# Sequence changes in a nanobody designed against the bacterial chaperone NapD

Target sequence: MNISSIVVKTRPEHLDAVKASLAGVDLCDLHFSDELGRIVVTVEGTDDADETAKLKIIQALPHVIGADFSYTYSGDEQE

Starting nanobody, numbered sequentially along the chain: QVQLQESGGGLVQAGGSLRLSCAASGSSSIILSTDWDRQAPGKQRELVATIYALGGTYYADSVKGRFTISRDNAKNTVYLQMNSLKPEDTAVYYCNALAVSRRGPPKSYWGQGTQVTVSS

Co-folded model of the target and the binder:
Amino acid sequence: MNISSIVVKTRPEHLDAVKASLAGVDLCDLHFSDELGRIVVTVEGTDDADETAKLKIIQALPHVIGADFSYTYSGDEQE
Amino acid sequence: QVQLQESGGGLVQAGGSLRLSCAASGSSSIILSTDWDRQAPGKQRELVATIYALGGTYYADSVKGRFTISRDNAKNTVYLQMNSLKPEDTAVYYCNALAVSRRGPPKSYWGQGTQVTVSS
């Protein structure tokens, strides 16, 4: 089980729409956003392939300029 | 805490080049991404370029092919190489770092800005 941080970039006028779309991504939690369109989320995945699939989903969301992993935490989470 | 210091701005003739630097210092934090933004008088601040932690880059359409963002990890410095400068590139340029410390939420840190003026 991995938890990875993803930086997501969007334009300021689309920030709320992108945040709403991110809320629909499974096991994706918002941790930071600013009014200039910078967003940090974490995603939890069962393995690297699962996390990569979630990154691709995020990259394909409407109005996302770009998204990429920043670091990965591979610790056990409390149940 | 991350502290950012921009440098390298100045006055340049159209067609010229400048290299901006954004030097990071401070407590141990993980840098998630570094951006260059710019703001011209009377305009909204706009994202110019991004370098992500793993080395991926983004450029605004208005600067693609002319600007290059890069990072020197040994110096904790991000650069913006600006070539073929145009008067419309005139702005205050700001660097921004998204960073996280061991126990805190991610935070955005900004430099003070450096003026770039391109004369015709």

All structures and binding outcomes were computational predictions, not laboratory measurements.

## Round 1

S33Y/Y52D/Y58E was predicted to bind far more weakly than the starting parent sequence and was discarded. Originally, binder S33 hydrogen-bonded to target K9, while binder Y52 lay against target V7, K9 and D68, and binder Y58 against target I65. The variant could not be placed reliably, so its contacts were unknown. Replacing both CDR2 tyrosines with acids may have sacrificed packing and brought negative charge near target D68.

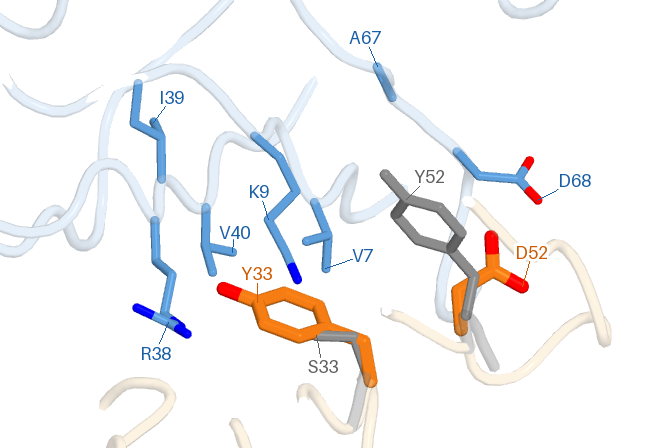
Y52D and S33Y overlaid on the parent pose near target V7, K9, R38 and D68, with old side chains gray, new ones orange and target residues blue. Here and below, any dashes link polar atoms that lie close in one sampled model; the text follows the consensus of the predictions, so the two can differ.

## Round 2

S33E/V100F/K107R was predicted to be deleterious and was not kept. Binder E33 formed salt bridges with target K9 and R38, and binder F100 reached target Y73, while binder R107 made no stable contact. Losses elsewhere may have offset these gains, including the salt bridge from binder D37 to target R38 and the packing of binder L32 on target V40.

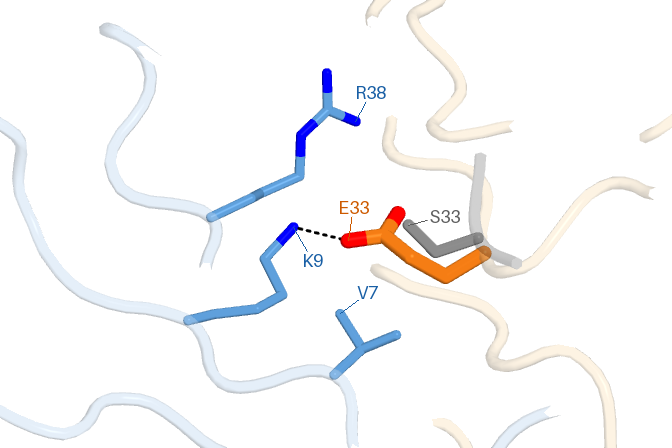
S33E beside target V7, K9 and R38.

## Round 3

S33W/L54N/K107M was predicted to be roughly neutral, and the parent sequence was retained. Binder W33 covered target V7, F32, R38 and V40, but the nanobody shifted and its D35 lost a salt bridge to target K9. Binder N54 only grazed target F69, where leucine had packed, and binder M107 made no lasting contact. Gains and losses apparently balanced.

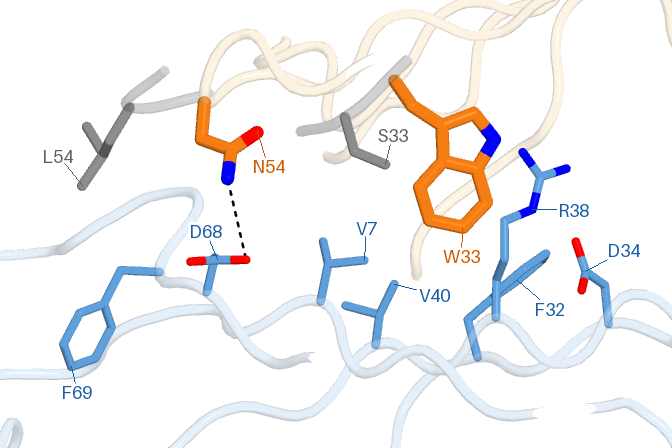
S33W and L54N with target V7, F32, R38, V40 and F69.

## Round 4

I30R/L54R/Y58L was predicted to bind more tightly and became the parent sequence. Both new arginines preserved the earlier packing and added hydrogen bonds, binder R30 to target Y71 and binder R54 to target T72. Binder L58 extended the contact at target I65 to K9 and G66, and binder Y52 bonded to the backbone of target A67. Together, these gains plausibly outweighed the lost bond between binder S33 and target K9.

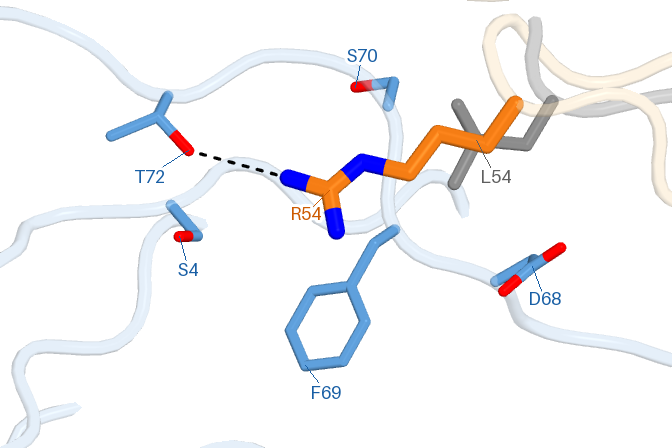
L54R near target F69, S70 and T72.

## Round 5

Weaker binding was predicted for A53N/V100F/R102E, which was dropped. Binder N53 added a hydrogen bond to the backbone of target S70, binder F100 packed on target Y71, and binder position 102 remained unengaged. However, binder T50 and Y52 lost their bonds to target K9 and A67, respectively, suggesting that CDR2 was less well seated.

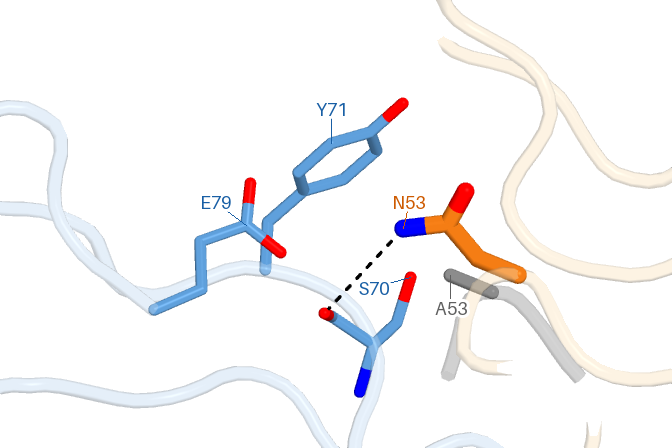
A53N next to target S70 and Y71.

## Round 6

T50E/L98Y/R103K was predicted to be deleterious, leaving the parent sequence unchanged. Binder position 50 traded its hydrogen bond to target K9 for a salt bridge with target R38, while binder D37 lost its own bridge to that arginine. Binder Y98 touched target V40 instead of F32, and binder K103 lacked the former contact with target Q78. The added acid may simply have displaced an existing charge pair.

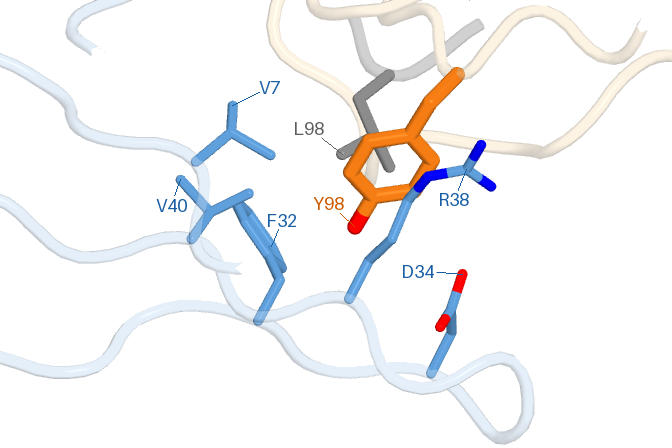
L98Y among target V7, F32, R38 and V40.

## Round 7

L32M/L98F/S101A was predicted to bind much more weakly and was rejected. Binder M32 and F98 kept the leucines' contacts and additionally reached target V7 and V40, respectively, while binder A101 had no stable partner. Binder S33 lost its packing on target V7, and binder R54 its hydrogen bond to target T72. These modest differences did not readily explain so large a decline.

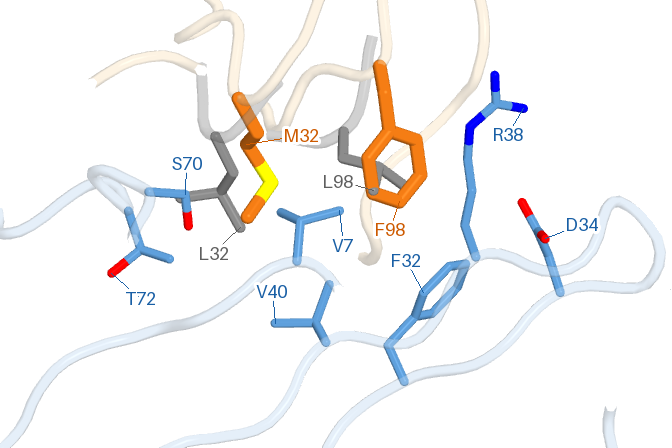
L98F and L32M with target V7, F32, V40 and S70.

## Round 8

L32I/D35L/R103Y was predicted to be strongly deleterious and was set aside. No dependable pose emerged. In the parent sequence, binder L32 packed on target V40 and S70, binder R103 touched target Q78, and binder D35 formed salt bridges with target K9 and R38. Leucine cannot pair with those positive charges, making D35L a plausible, though unisolated, cause.

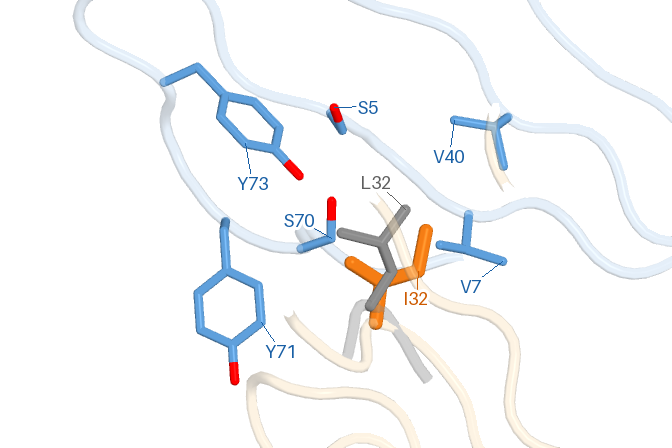
L32I near target V7, V40 and S70.

## Round 9

Tighter binding was predicted for S33E/A53G/R54L, the new parent sequence. Binder E33 again paired with target K9 and R38, and binder S108 gained a hydrogen bond to that arginine, although the bridge from binder D37 disappeared. Binder G53 gave up most of alanine's contact with target S70. The restored binder L54 lost the bond to target T72 but packed along target F69, S70 and Y71, forming a backbone-to-backbone hydrogen bond with F69. Glycine's flexibility may have allowed this fit. Since S33E also featured in round 2, any benefit from it appeared to depend on the accompanying changes.

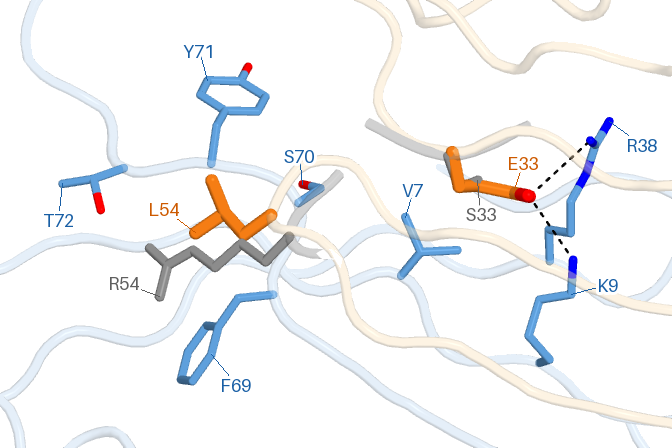
R54L and S33E with target K9, R38, F69, S70 and Y71.

## Round 10

L32P/Y52H/L54Y was predicted to bind far more weakly and was not adopted. The pose moved, and binder P32 met target Y73 rather than V40 and S70. Binder H52 retained target D68 but lost V7, K9 and A67, while binder Y54 packed without the backbone bond to target F69. Proline's rigidity and histidine's smaller ring could both have disturbed the fit.

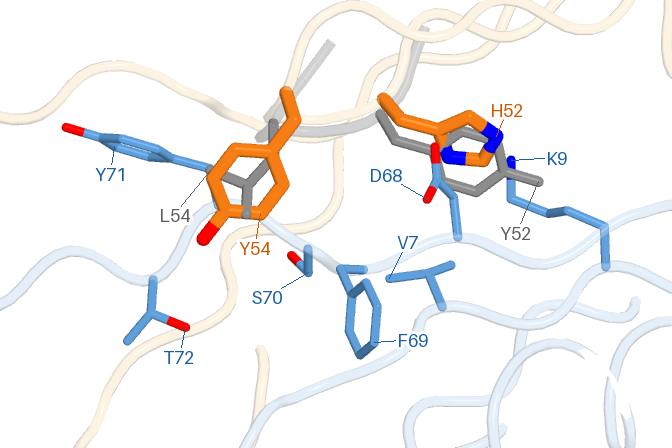
L54Y and Y52H near target V7, K9, D68 and F69.

## Round 11

R30Y/L54Y/L98Y was predicted to be highly deleterious and was discarded. Binder Y30 lost arginine's contact with target Y71, and binder Y98 left target F32 for D34 and V40 while staying on R38. Binder Y54 gained hydrogen bonds to target T72 but again lacked the backbone bond to target F69, suggesting that the larger ring fitted this strand less well than leucine.

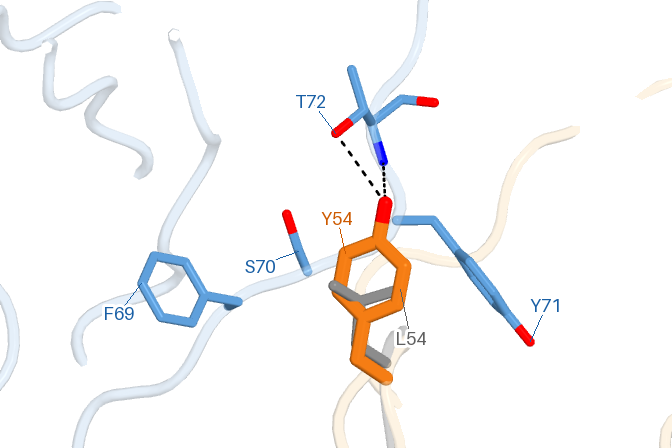
L54Y alongside target F69, S70, Y71 and T72.

## Round 12

Much weaker binding was predicted for L32V/D35E/L58T, so the parent sequence stood. Binder V32 no longer reached target V40, and binder T58 only brushed target I65 and G66, consistent with both side chains being too short. Binder E35 preserved aspartate's salt bridges, but binder E33 and T50 lost their polar contacts with target K9. Conserving charge had not conserved the surrounding network.

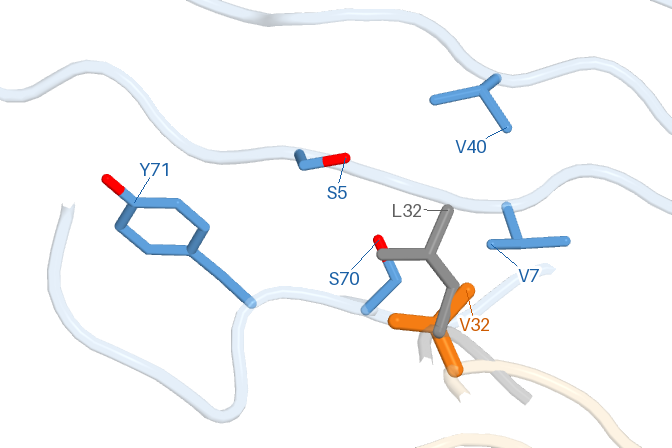
L32V near target V7, V40 and S70.

## Round 13

L32R/D35I/V100L was predicted to bind substantially more weakly and was rejected. Binder R32 moved off target V40 toward Y71, while binder L100 picked up the V40 contact. Binder I35 could not replace the salt bridges to target K9 and R38, and binder L54 lost its backbone bond. As in round 8, removing the acid probably hurt, although binder L32 changed both times too.

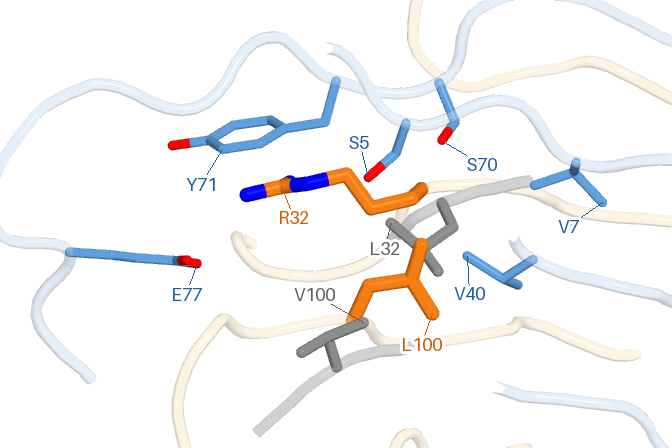
L32R and V100L with target V40, S70 and Y71.

## Round 14

G53A/G56D/S108A was predicted to be strongly deleterious and was not kept. Binder D56 placed a negative charge beside target D68, a likely source of repulsion. Binder A108 lacked the hydroxyl that had bonded to target R38. Binder A53 packed on target S70 and Y71, but the neighboring binder L54 lost its backbone bond to target F69.

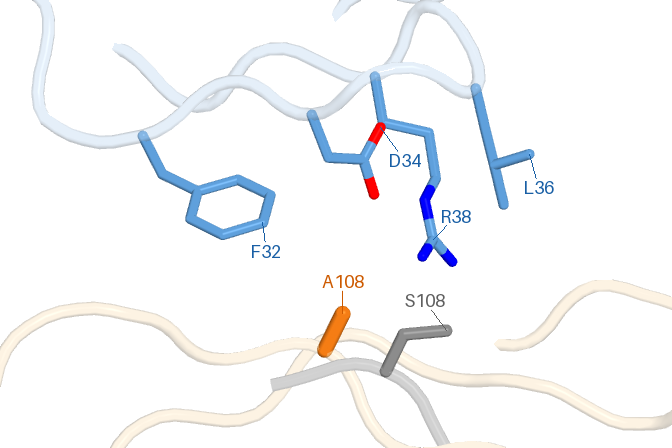
S108A near target F32, D34 and R38.

## Round 15

R30K/L32N/S108G was predicted to bind more weakly and was dropped. Binder K30 did not maintain contact with target Y71, and the polar binder N32 left target V40 and only skimmed S70 and Y71. Binder G108 and N96 both lacked the earlier hydrogen bonds to target R38. Lost packing and polar contacts may each have contributed.

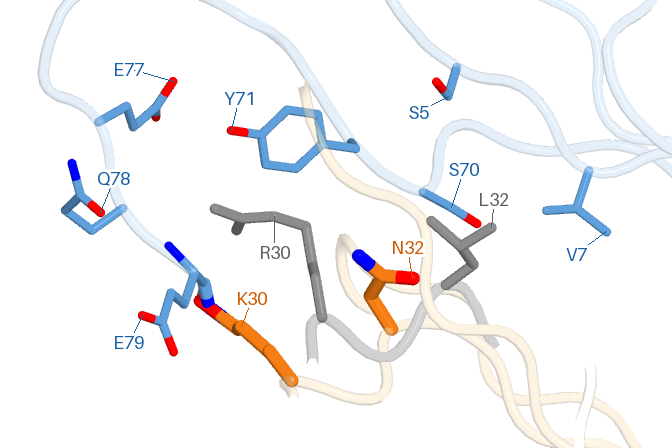
L32N and R30K near target S70 and Y71.

## Round 16

V100L/P105R/P106F, all in CDR3, was predicted to be beneficial and became the parent sequence. Binder P106 had packed only on target F32, whereas binder F106 also covered target H31 and V40. Binder positions 100 and 105 had no stable contacts before or after. Broader aromatic packing was therefore the likeliest explanation, although P106F was not tested alone.

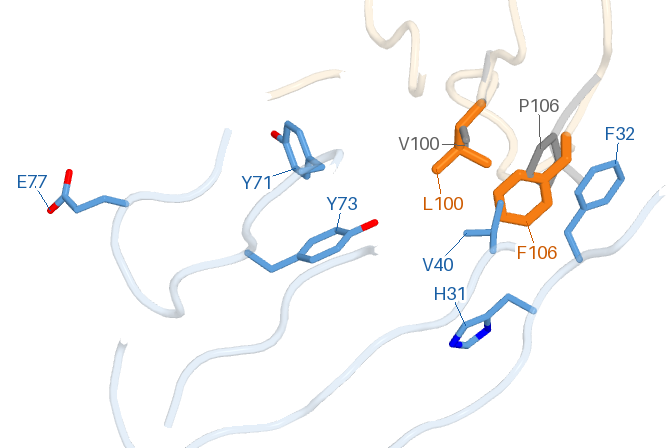
P106F and V100L with target H31, F32 and V40.

## Round 17

S29G/T57I/G104D was predicted to bind more weakly and was not adopted. None of these binder positions held a stable target contact in either design. Binder L58 lost its packing on target K9, but the contacts otherwise offered little explanation.

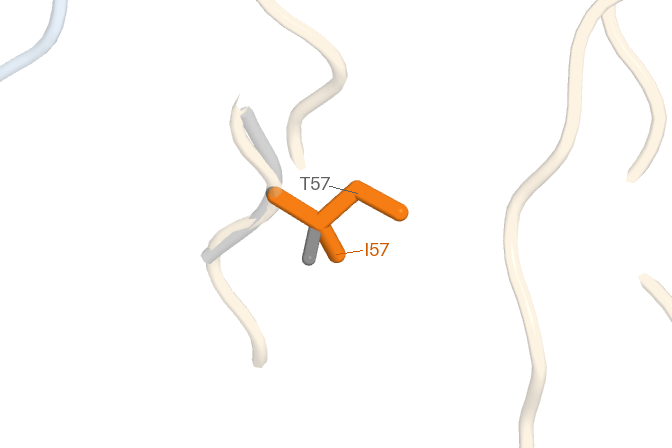
T57I, with no target residue close enough to be drawn.

## The best design and the preferences of NapD

The round 16 design was the best overall and was predicted to bind far more tightly than the starting nanobody, with a confidently modelled interface. It carried I30R/S33E/A53G/Y58L/V100L/P105R/P106F.

Final sequence: QVQLQESGGGLVQAGGSLRLSCAASGSSSRILETDWDRQAPGKQRELVATIYGLGGTLYADSVKGRFTISRDNAKNTVYLQMNSLKPEDTAVYYCNALALSRRGRFKSYWGQGTQVTVSS

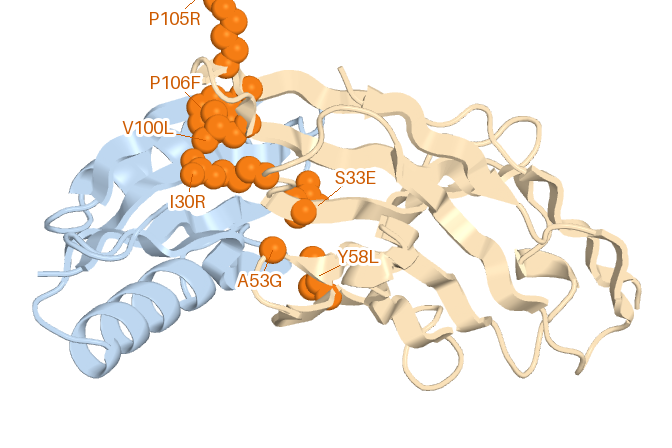
The final complex, with the target pale blue, the binder pale orange and side chains that differ from the start shown as orange spheres.

The predictions favored a binder that met target K9 and R38 with acids at binder positions 33 and 35, supported by hydrogen bonds from binder T50, N96 and S108. Around this charged center, they favored nonpolar packing: binder L32 on target V40, binder Y52 across target V7, K9, A67 and D68, binder L58 on target I65, and binder L98 and F106 on target F32. Along target F69 to Y71, the preferred arrangement combined binder G53, a backbone-bonded binder L54, and binder R30 against target Y71.

Because changes came in groups, individual preferences remained inferences. The predictions disfavored designs that replaced binder L32 or Y52, made binder position 35 hydrophobic, put aromatic rings at binder positions 54 or 98, removed the hydroxyl of binder S108, or placed an acid near target D68.